# Mutating a minibinder against a bacterial adenylyltransferase

The target is a probable nicotinate-nucleotide adenylyltransferase from bacteria.

Target sequence: MTEETKTRKEFNLLPSQKEELATKNSDNLKIGIFGGTFNPVHFGHLRTAEEVHEKLGLNLVLFVPASRPPHKNSSRIVPFIHRWKMLELALADNSHFTLSDIENRRPGKSYSIDTLRHLRKIYPKPNSLYFLLGIDAFQEITTWKDYKKLFELTSFVILARPGYNIRGTYDLLRSKISGYYEYDEENNLFSHPSLEAVHFCQVTLLDISSTRIRKLVSGGQSIRYLVPDSVKEYIEKTHIYQG

Starting binder sequence: SKEEIERELEEQVEKAKEILNKKLDETLERKRREGDLDPDEILEFSDSFTVGGQFYVLFLTYS

Predicted starting complex, target first:
Amino acid sequence: MTEETKTRKEFNLLPSQKEELATKNSDNLKIGIFGGTFNPVHFGHLRTAEEVHEKLGLNLVLFVPASRPPHKNSSRIVPFIHRWKMLELALADNSHFTLSDIENRRPGKSYSIDTLRHLRKIYPKPNSLYFLLGIDAFQEITTWKDYKKLFELTSFVILARPGYNIRGTYDLLRSKISGYYEYDEENNLFSHPSLEAVHFCQVTLLDISSTRIRKLVSGGQSIRYLVPDSVKEYIEKTHIYQG
Amino acid sequence: SKEEIERELEEQVEKAKEILNKKLDETLERKRREGDLDPDEILEFSDSFTVGGQFYVLFLTYS
Repeated sequence: MTEETKTRKEFNLLPSQKEELATKNSDNLKIGIFGGTFNPVHFGHLRTAEEVHEKLGLNLVLFVPASRPPHKNSSRIVPFIHRWKMLELALADNSHFTLSDIENRRPGKSYSIDTLRHLRKIYPKPNSLYFLLGIDAFQEITTWKDYKKLFELTSFVILARPGYNIRGTYDLLRSKISGYYEYDEENNLFSHPSLEAVHFCQVTLLDISSTRIRKLVSGGQSIRYLVPDSVKEYIEKTHIYQG
Repeated sequence: SKEEIERELEEQVEKAKEILNKKLDETLERKRREGDLDPDEILEFSDSFTVGGQFYVLFLTYS
């Protein structure tokens, strides 16, 4: 047993009830891409995805859990397999939500440009990709690897609360991406003659965070009604977040 | 047939294990070369495939 406690290699084969839509021959799909750590997934994530799906008429929302970050910063993130299993449980009864392990299949750092290039091969045009992100993340888009190329690969959906600053987004798009972006007030989006659109989607922002959930668990407190019961039961059975 | 699906699944699992072991070996070699080995670090990889209409993900955890 000494060798097992010193180094350990473990394989787990999991069938998934969430099939990637890539196995279906279809054109003109509208596919939402919802990246996140999901540590754990909670009703804030699920509610947001459901509202975007409905408001933009998406065919599906693809949840893309992040791989673990670089070692120095990874101590608070449980292994990918747990986050994957919790997502499987959370999405089980929603036929328009599915999963991809694409960011865990690549060695090294995972960049959104690489994920989107891969997904564009799976869903070539005329399929539409819609990358969901918060306004704070979008404000930092110019720090993302090959950020200008992203606007050729995907539309963006900025998840907004009432009172968000459209002007700041407008100024960023025109100064850093292309001066041909124009605001379409009627449809609440920025359009471009050749690049993908940038949508604003006002969503219900539930005051639920994975950080607060992990704190409740470590303190022996209930997380009922913050996550699906199946996710709560998984956390209890596996004892993750205990410390 | 069911027997053909089971054989293909075993073949895909073995192929995926080879891919994941190679990724692990390459990662460990790079970390050793860069002086970045950490015995407390958990390394994770996955590979996915479809057999008989069923989607699978194979996970490798190295600790």

All structures here are computed, and each effect on binding is a judgment drawn from a model's assessment of the interface, not a measurement.

## Design 1: p.Lys17Ile, p.Leu58Ile, p.Leu60Gln

Binder Lys17 in the helix and Leu58 and Leu60 in the second strand all rest against target Phe11. Leu58 also meets target Leu13, and Leu60 meets target Lys9.

The combination is predicted to be strongly deleterious, and the starting design remains the incumbent. The binder can no longer be placed reliably. A polar glutamine may spoil the nonpolar cover over target Phe11, although its effect cannot be separated from the others.

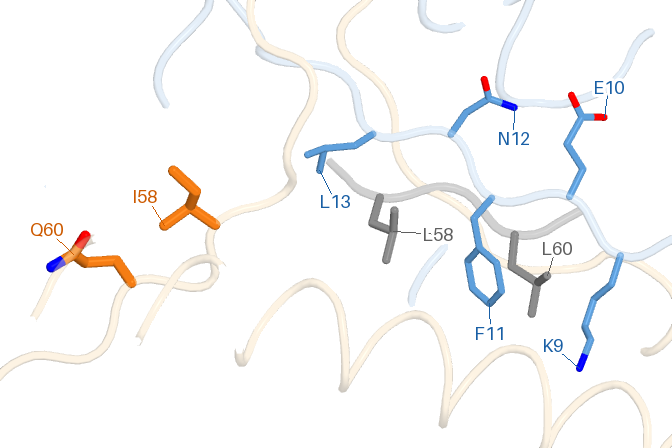
Binder p.Leu60Gln and p.Leu58Ile overlaid on the earlier pose, with old side chains in gray, new ones in orange and target Lys9 through Leu13 in blue. Throughout, dashed lines are the polar contacts of just the one model drawn; some don't hold up in repeat predictions, and the text doesn't count them.

## Design 2: p.Phe45Glu

Binder Phe45, in the first strand, only grazes target Asn104.

With glutamate here, the design is predicted to bind far worse, and its position on the target is uncertain. So faint a contact hardly explains the loss. The ring may instead support the binder's own fold in a way a charged group cannot.

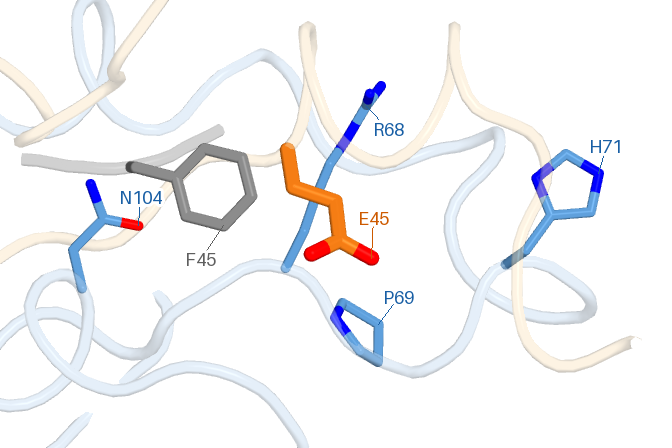
Binder p.Phe45Glu overlaid on the earlier pose, near target Arg68, Pro69, His71 and Asn104.

## Design 3: p.Asp47Glu

Binder Asp47, in the first strand, lies just within reach of target Asp101 and Arg105. Glutamate keeps the charge and adds a methylene group.

The mutation is computed to be favorable, and this design becomes the incumbent. Glu47 touches the same residues just as lightly, while binder Phe55 gains contact with target Lys18. The longer acid might sit better between the target's opposite charges, but the contacts give no clear explanation.

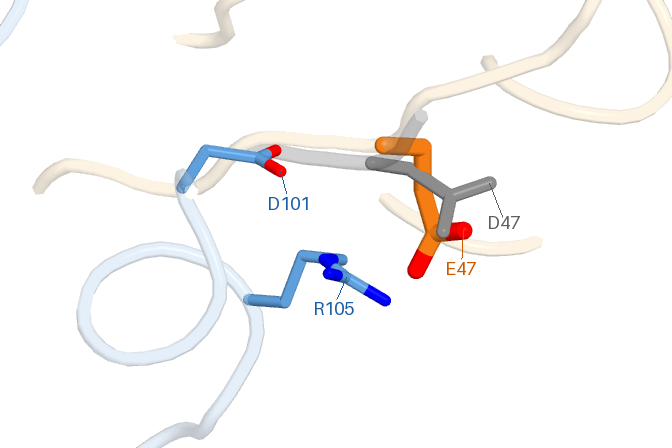
Binder p.Asp47Glu beside target Asp101 and Arg105.

## Design 4: p.Leu58Ile

Binder Leu58, in the second strand, lies against target Phe11 and Leu13.

The swap is predicted to be neutral and is not kept. Ile58 holds both contacts, and binder Tyr62 gains one with target Lys9. Either nonpolar isomer seems to fit, which suggests that the loss in design 1 involved one or both of the other mutations.

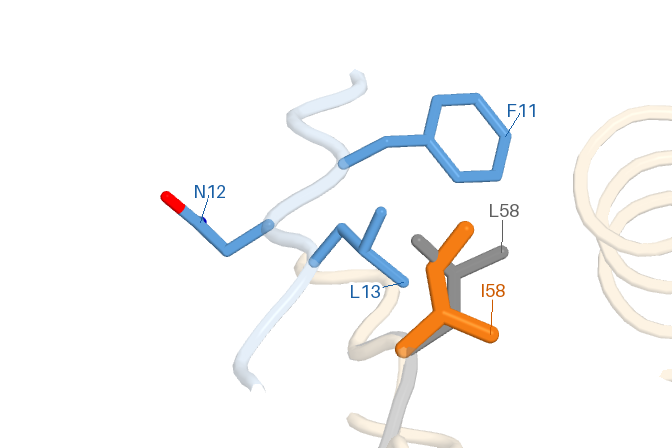
Binder p.Leu58Ile with target Phe11, Asn12 and Leu13.

## Design 5: p.Leu20Phe, p.Glu47Arg, p.Leu58Glu

In the binder, helix residue Leu20 contacts target Phe11, Glu47 brushes target Asp101 and Arg105, and Leu58 covers target Phe11 and Leu13.

The predicted effect is strongly negative, and no dependable binding arrangement emerges. Burying glutamate against a nonpolar patch is probably costly. The bulkier residue at position 20 and the reversed charge near target Arg105 could also contribute.

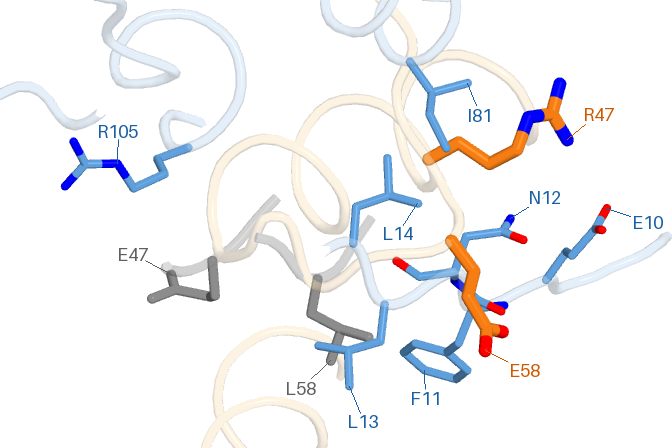
Binder p.Glu47Arg and p.Leu58Glu overlaid on the earlier pose, with target residues including Phe11, Leu13 and Arg105.

## Design 6: p.Leu20Met, p.Asp36Ile, p.Gln54Phe

Binder Leu20 touches target Phe11, while binder Asp36 sits in a loop without a lasting target partner. Gln54, in the binder's second strand, leans on target Pro15 and hydrogen-bonds to the backbone of target Ser16.

This design is predicted to bind far worse than the incumbent, with a placement too uncertain to reveal new contacts. Phenylalanine cannot supply glutamine's side-chain hydrogen bond, which is one plausible cause among the three changes.

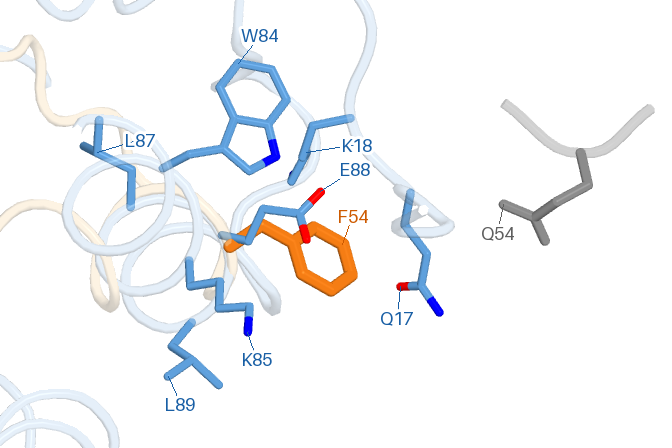
Binder p.Gln54Phe overlaid on the earlier pose, with target residues including Gln17, Lys18 and Trp84.

## Design 7: p.Lys23Met, p.Glu47Asp, p.Phe55Tyr

Binder Lys23, in the helix, hydrogen-bonds to the backbone of target Arg105, and binder Glu47 skims target Asp101 and Arg105. Phe55, in the binder's second strand, pairs its backbone with target Ser16 and lies against target Ser16, Lys18 and Glu19.

The modelled interface improves, making this the incumbent, with position 47 back to its original aspartate. Met23 now rests against target Arg105, while Asp47 and Tyr55 keep their predecessors' contacts. Methionine may help by removing a positive charge near the arginine and offering it a nonpolar surface, but no single mutation can be credited.

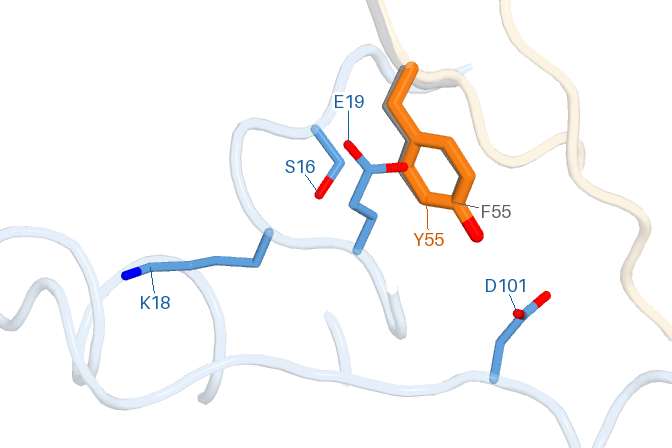
Binder p.Phe55Tyr with target Ser16, Lys18, Glu19 and Asp101.

## Design 8: p.Asp47Glu, p.Gln54Arg, p.Phe59Ala

Binder Asp47 lightly touches target Asp101 and Arg105, and binder Gln54 engages target Pro15 and Ser16. Phe59, in the binder's second strand, pairs its backbone with target Asn12 and sets its ring among target Leu14, Phe80, Ile81 and Trp84.

Together the mutations are computed to be unfavorable. Ala59 retains only the backbone bond, Arg54 loses glutamine's hydrogen bond, and Glu47 grazes only target Asp101. Binder Tyr55 also parts from target Lys18 and Glu19. Emptying the hydrophobic pocket probably helps outweigh gains elsewhere, such as a bond from binder Ser48 to target Asp101.

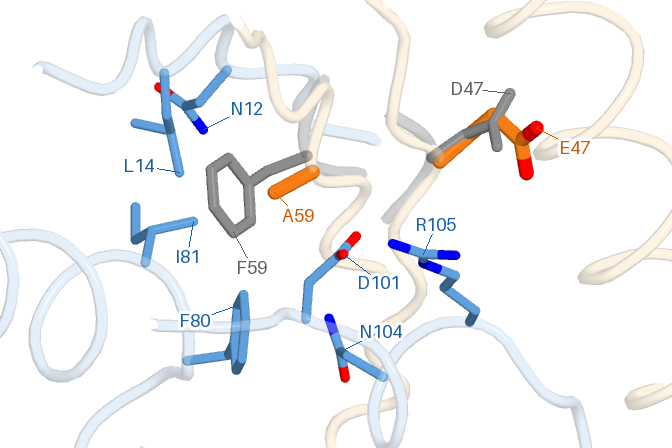
Binder p.Phe59Ala and p.Asp47Glu with target residues including Leu14, Phe80, Ile81 and Asp101.

## Design 9: p.Gln54Arg, p.Val57Ile, p.Phe59Thr

All three sites lie in the binder's second strand. Gln54 meets target Pro15 and Ser16, Val57 pairs with the backbone of target Leu14 and touches target Trp84, and Phe59 fills the hydrophobic pocket.

The modelled interface deteriorates sharply. Ile57 preserves valine's contacts, but Arg54 only brushes target Pro15, and Thr59 trades the ring's packing for another hydrogen bond to the backbone of target Asn12. That bond, even with new loop contacts to target Pro69 and Lys72, appears to be poor compensation.

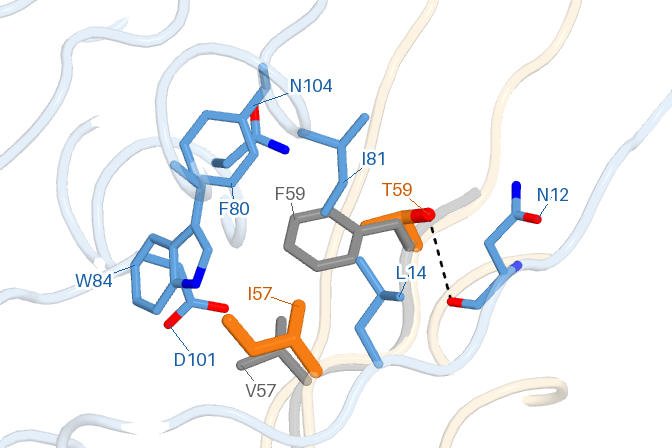
Binder p.Phe59Thr and p.Val57Ile with target residues including Asn12, Leu14, Phe80 and Trp84.

## Design 10: p.Val13Pro

Binder Val13 reaches from the helix to target Leu13.

Proline is predicted to be highly deleterious, leaving no trustworthy model of the complex. It lacks the amide hydrogen needed for helical hydrogen bonding, so it probably distorts the helix that presents several contact residues.

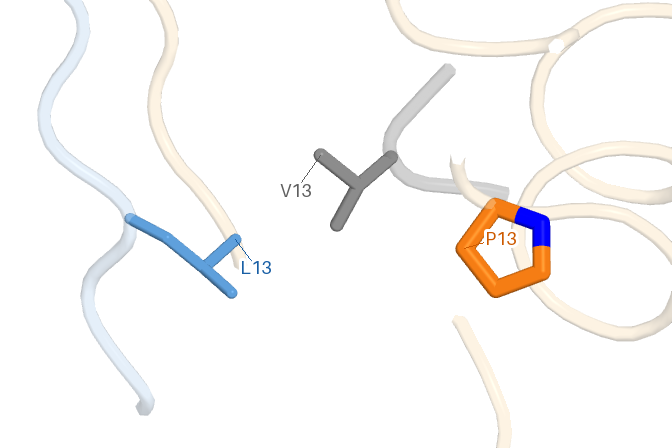
Binder p.Val13Pro overlaid on the earlier pose, next to target Leu13.

## Design 11: p.Ser48Ala, p.Val57Ile, p.Phe59Thr

Binder Ser48, in the first strand, makes marginal contact with target Asp101 and Arg105. Binder Val57 and Phe59 pair with the target strand and touch target Trp84, with Phe59 also reaching the rest of the pocket.

The design is predicted to bind much worse, and it finds no reliable position on the target. As in design 9, replacing the ring with a small polar side chain is a likely cause, although p.Val57Ile accompanies it both times.

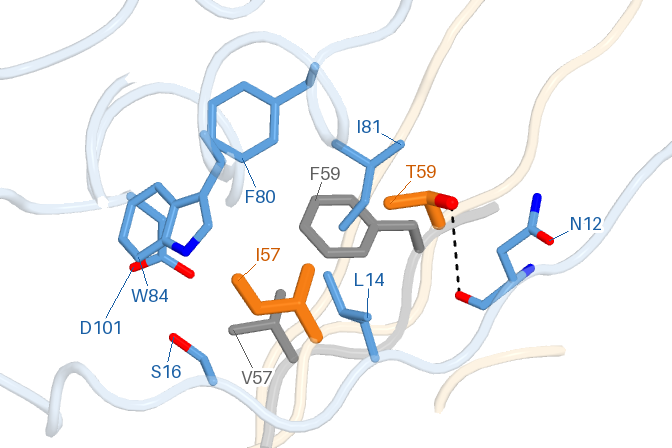
Binder p.Phe59Thr and p.Val57Ile with target residues including Leu14, Phe80, Ile81 and Trp84.

## Design 12: p.Val57Thr

Binder Val57 bonds through its backbone to target Leu14 and rests its side chain on target Trp84. Threonine has nearly the same shape, with a hydroxyl replacing a methyl.

The predicted effect is negative. Thr57 keeps the backbone bond but loses the tryptophan contact, while binder Ser48 gains a hydrogen bond to target Asp101. Because size hardly changes, nonpolar character is probably what this site rewards.

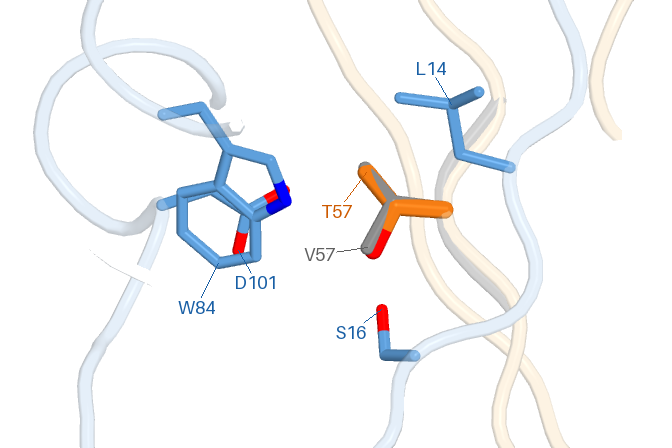
Binder p.Val57Thr with target Leu14, Ser16, Trp84 and Asp101.

## Design 13: p.Ser46Gly, p.Thr50Lys, p.Phe59Tyr

In the binder's first strand, Ser46 hydrogen-bonds to target Asp101 and Asn104, and Thr50 skims target Glu19. Binder Phe59 occupies the hydrophobic pocket.

This set is computed to be very unfavorable. Gly46 keeps only a backbone bond to target Asn104, and Lys50 finds no steady partner. Tyr59 stays in the pocket, but both it and binder Val57 lose target Trp84. The missing serine bonds, a more flexible strand and a hydroxyl in nonpolar surroundings could each play a part.

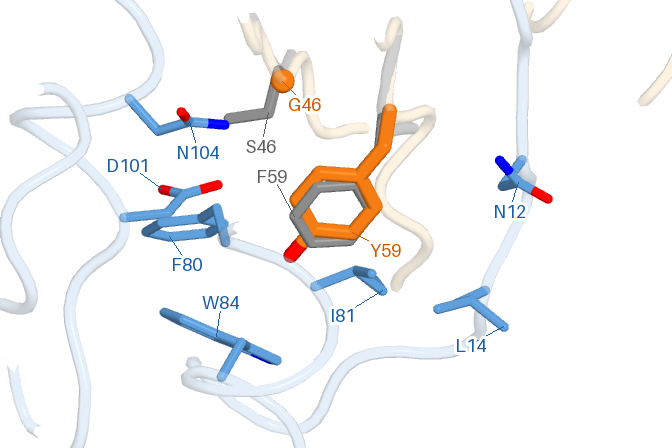
Binder p.Phe59Tyr and p.Ser46Gly with target residues including Phe80, Trp84, Asp101 and Asn104.

## Design 14: p.Gln54Leu

Binder Gln54 lies against target Pro15 and hydrogen-bonds to the backbone of target Ser16.

With leucine, the modelled interface deteriorates greatly. Leu54 makes no persistent target contact, and the binder shifts position. The glutamine amide seems to anchor this end of the strand, a reading consistent with the designs that carried phenylalanine or arginine here.

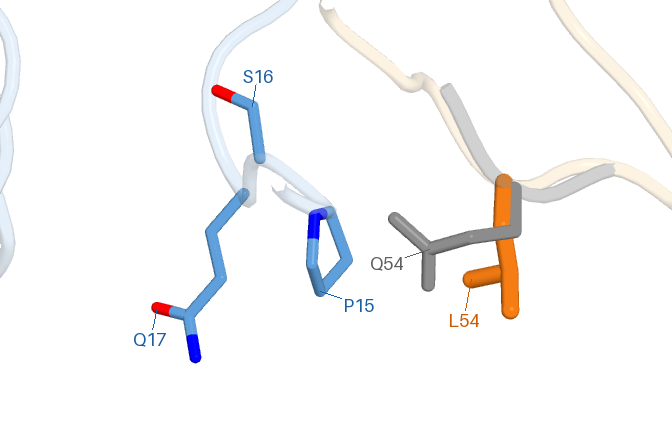
Binder p.Gln54Leu with target Pro15, Ser16 and Gln17.

## Design 15: p.Glu41Ile, p.Glu44Met, p.Asp47Glu

Binder Glu41 is a loop residue with no regular target partner. In the binder's first strand, Glu44 touches target Pro79 and Phe80 and hydrogen-bonds to the latter's backbone, while Asp47 grazes target Asp101 and Arg105.

The predicted effect is strongly negative. Yet contacts are added: Ile41 meets target His71, Met44 extends to target Ile81, and binder Ile42 reaches target Lys72. Glu47 remains peripheral. Methionine gives up the hydrogen bond to target Phe80, which may matter more than the extra packing, though that change is not isolated.

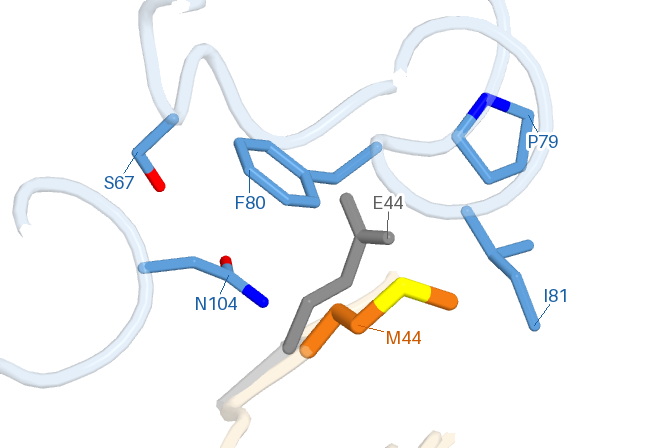
Binder p.Glu44Met with target residues including Pro79, Phe80 and Ile81.

## Design 16: p.Tyr55His

Binder Tyr55 pairs its backbone with target Ser16 and lays its ring along target Ser16, Lys18 and Glu19.

Histidine is predicted to be neutral, so the incumbent stays. His55 retains the backbone bond and the contact with target Glu19. The rest of the ring's packing appears dispensable on this polar surface.

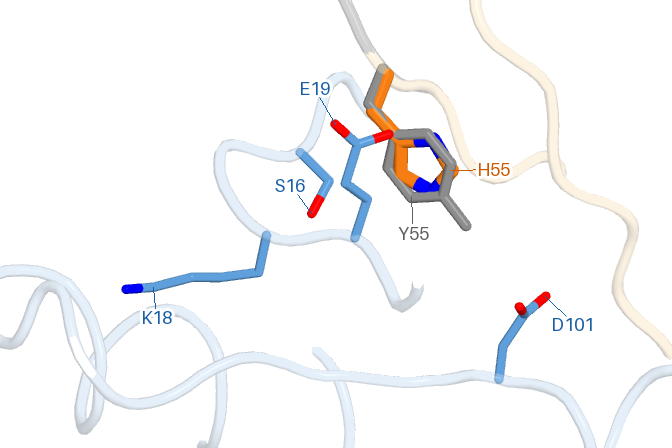
Binder p.Tyr55His with target Ser16, Lys18, Glu19 and Asp101.

## Design 17: p.Leu20Tyr

Binder Leu20 sits in the helix, against target Phe11.

The mutation is computed to be highly unfavorable. Tyr20 still meets target Phe11 and contacts appear elsewhere, including binder Leu9 with target Leu13, but binder Met23 loses target Arg105. The larger side chain may nudge the helix out of place. Phenylalanine and methionine here also fared poorly, though only in combination with other mutations.

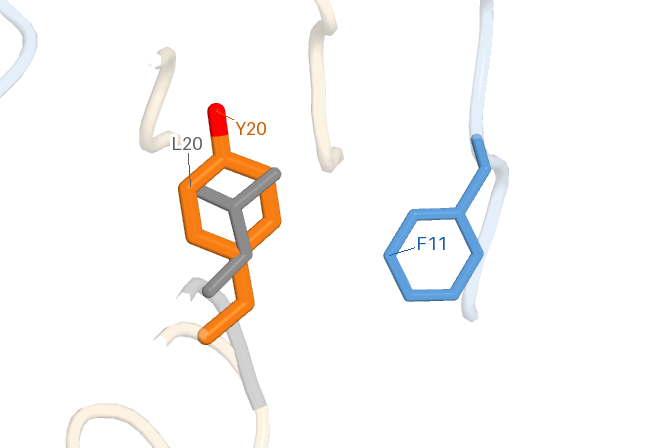
Binder p.Leu20Tyr against target Phe11.

## The final design

Design 7 is the best overall and is predicted to bind far better than the start. It differs from the start only by p.Lys23Met and p.Phe55Tyr, since p.Asp47Glu was adopted and then reversed.

Final binder sequence: SKEEIERELEEQVEKAKEILNKMLDETLERKRREGDLDPDEILEFSDSFTVGGQYYVLFLTYS

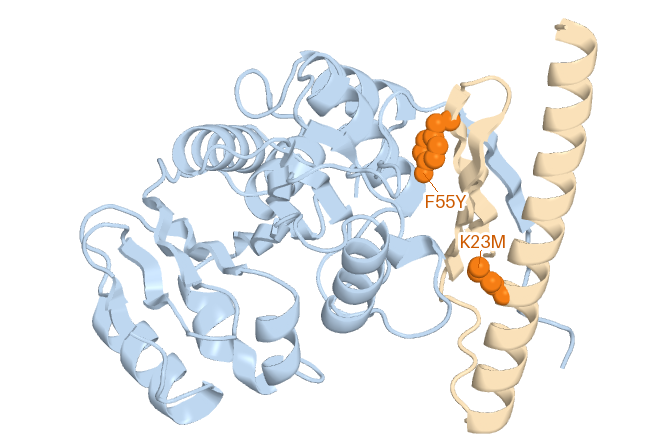
The final complex, with the target in pale blue, the binder in pale orange and the side chains from p.Lys23Met and p.Phe55Tyr as orange spheres.

## What this target wants from a binder

The predictions favor a binder strand that pairs with the target backbone from Arg8 to Ser16, flanked by nonpolar side chains. On one face, binder Phe59 fills the pocket of target Leu14, Phe80, Ile81 and Trp84, with binder Val57 beside it. On the other, binder Leu58 and Leu60 join helix residues Val13, Lys17 and Leu20 over target Phe11 and Leu13. Position 58 accepts isoleucine too.

Around this core, the models favor polar anchors: binder Gln54 for the backbone of target Ser16, binder Glu44 for the backbone of target Phe80, and binder Ser46 for target Asp101 and Asn104. Only Gln54 is tested alone. Methionine at binder position 23 and tyrosine at 55 are favored together, and histidine serves about as well at 55.

The predictions argue against small or polar residues in the hydrophobic core, proline in the helix, tyrosine at binder position 20 and glutamate in place of binder Phe45. They also discourage trading an anchoring hydrogen bond for more nonpolar contact.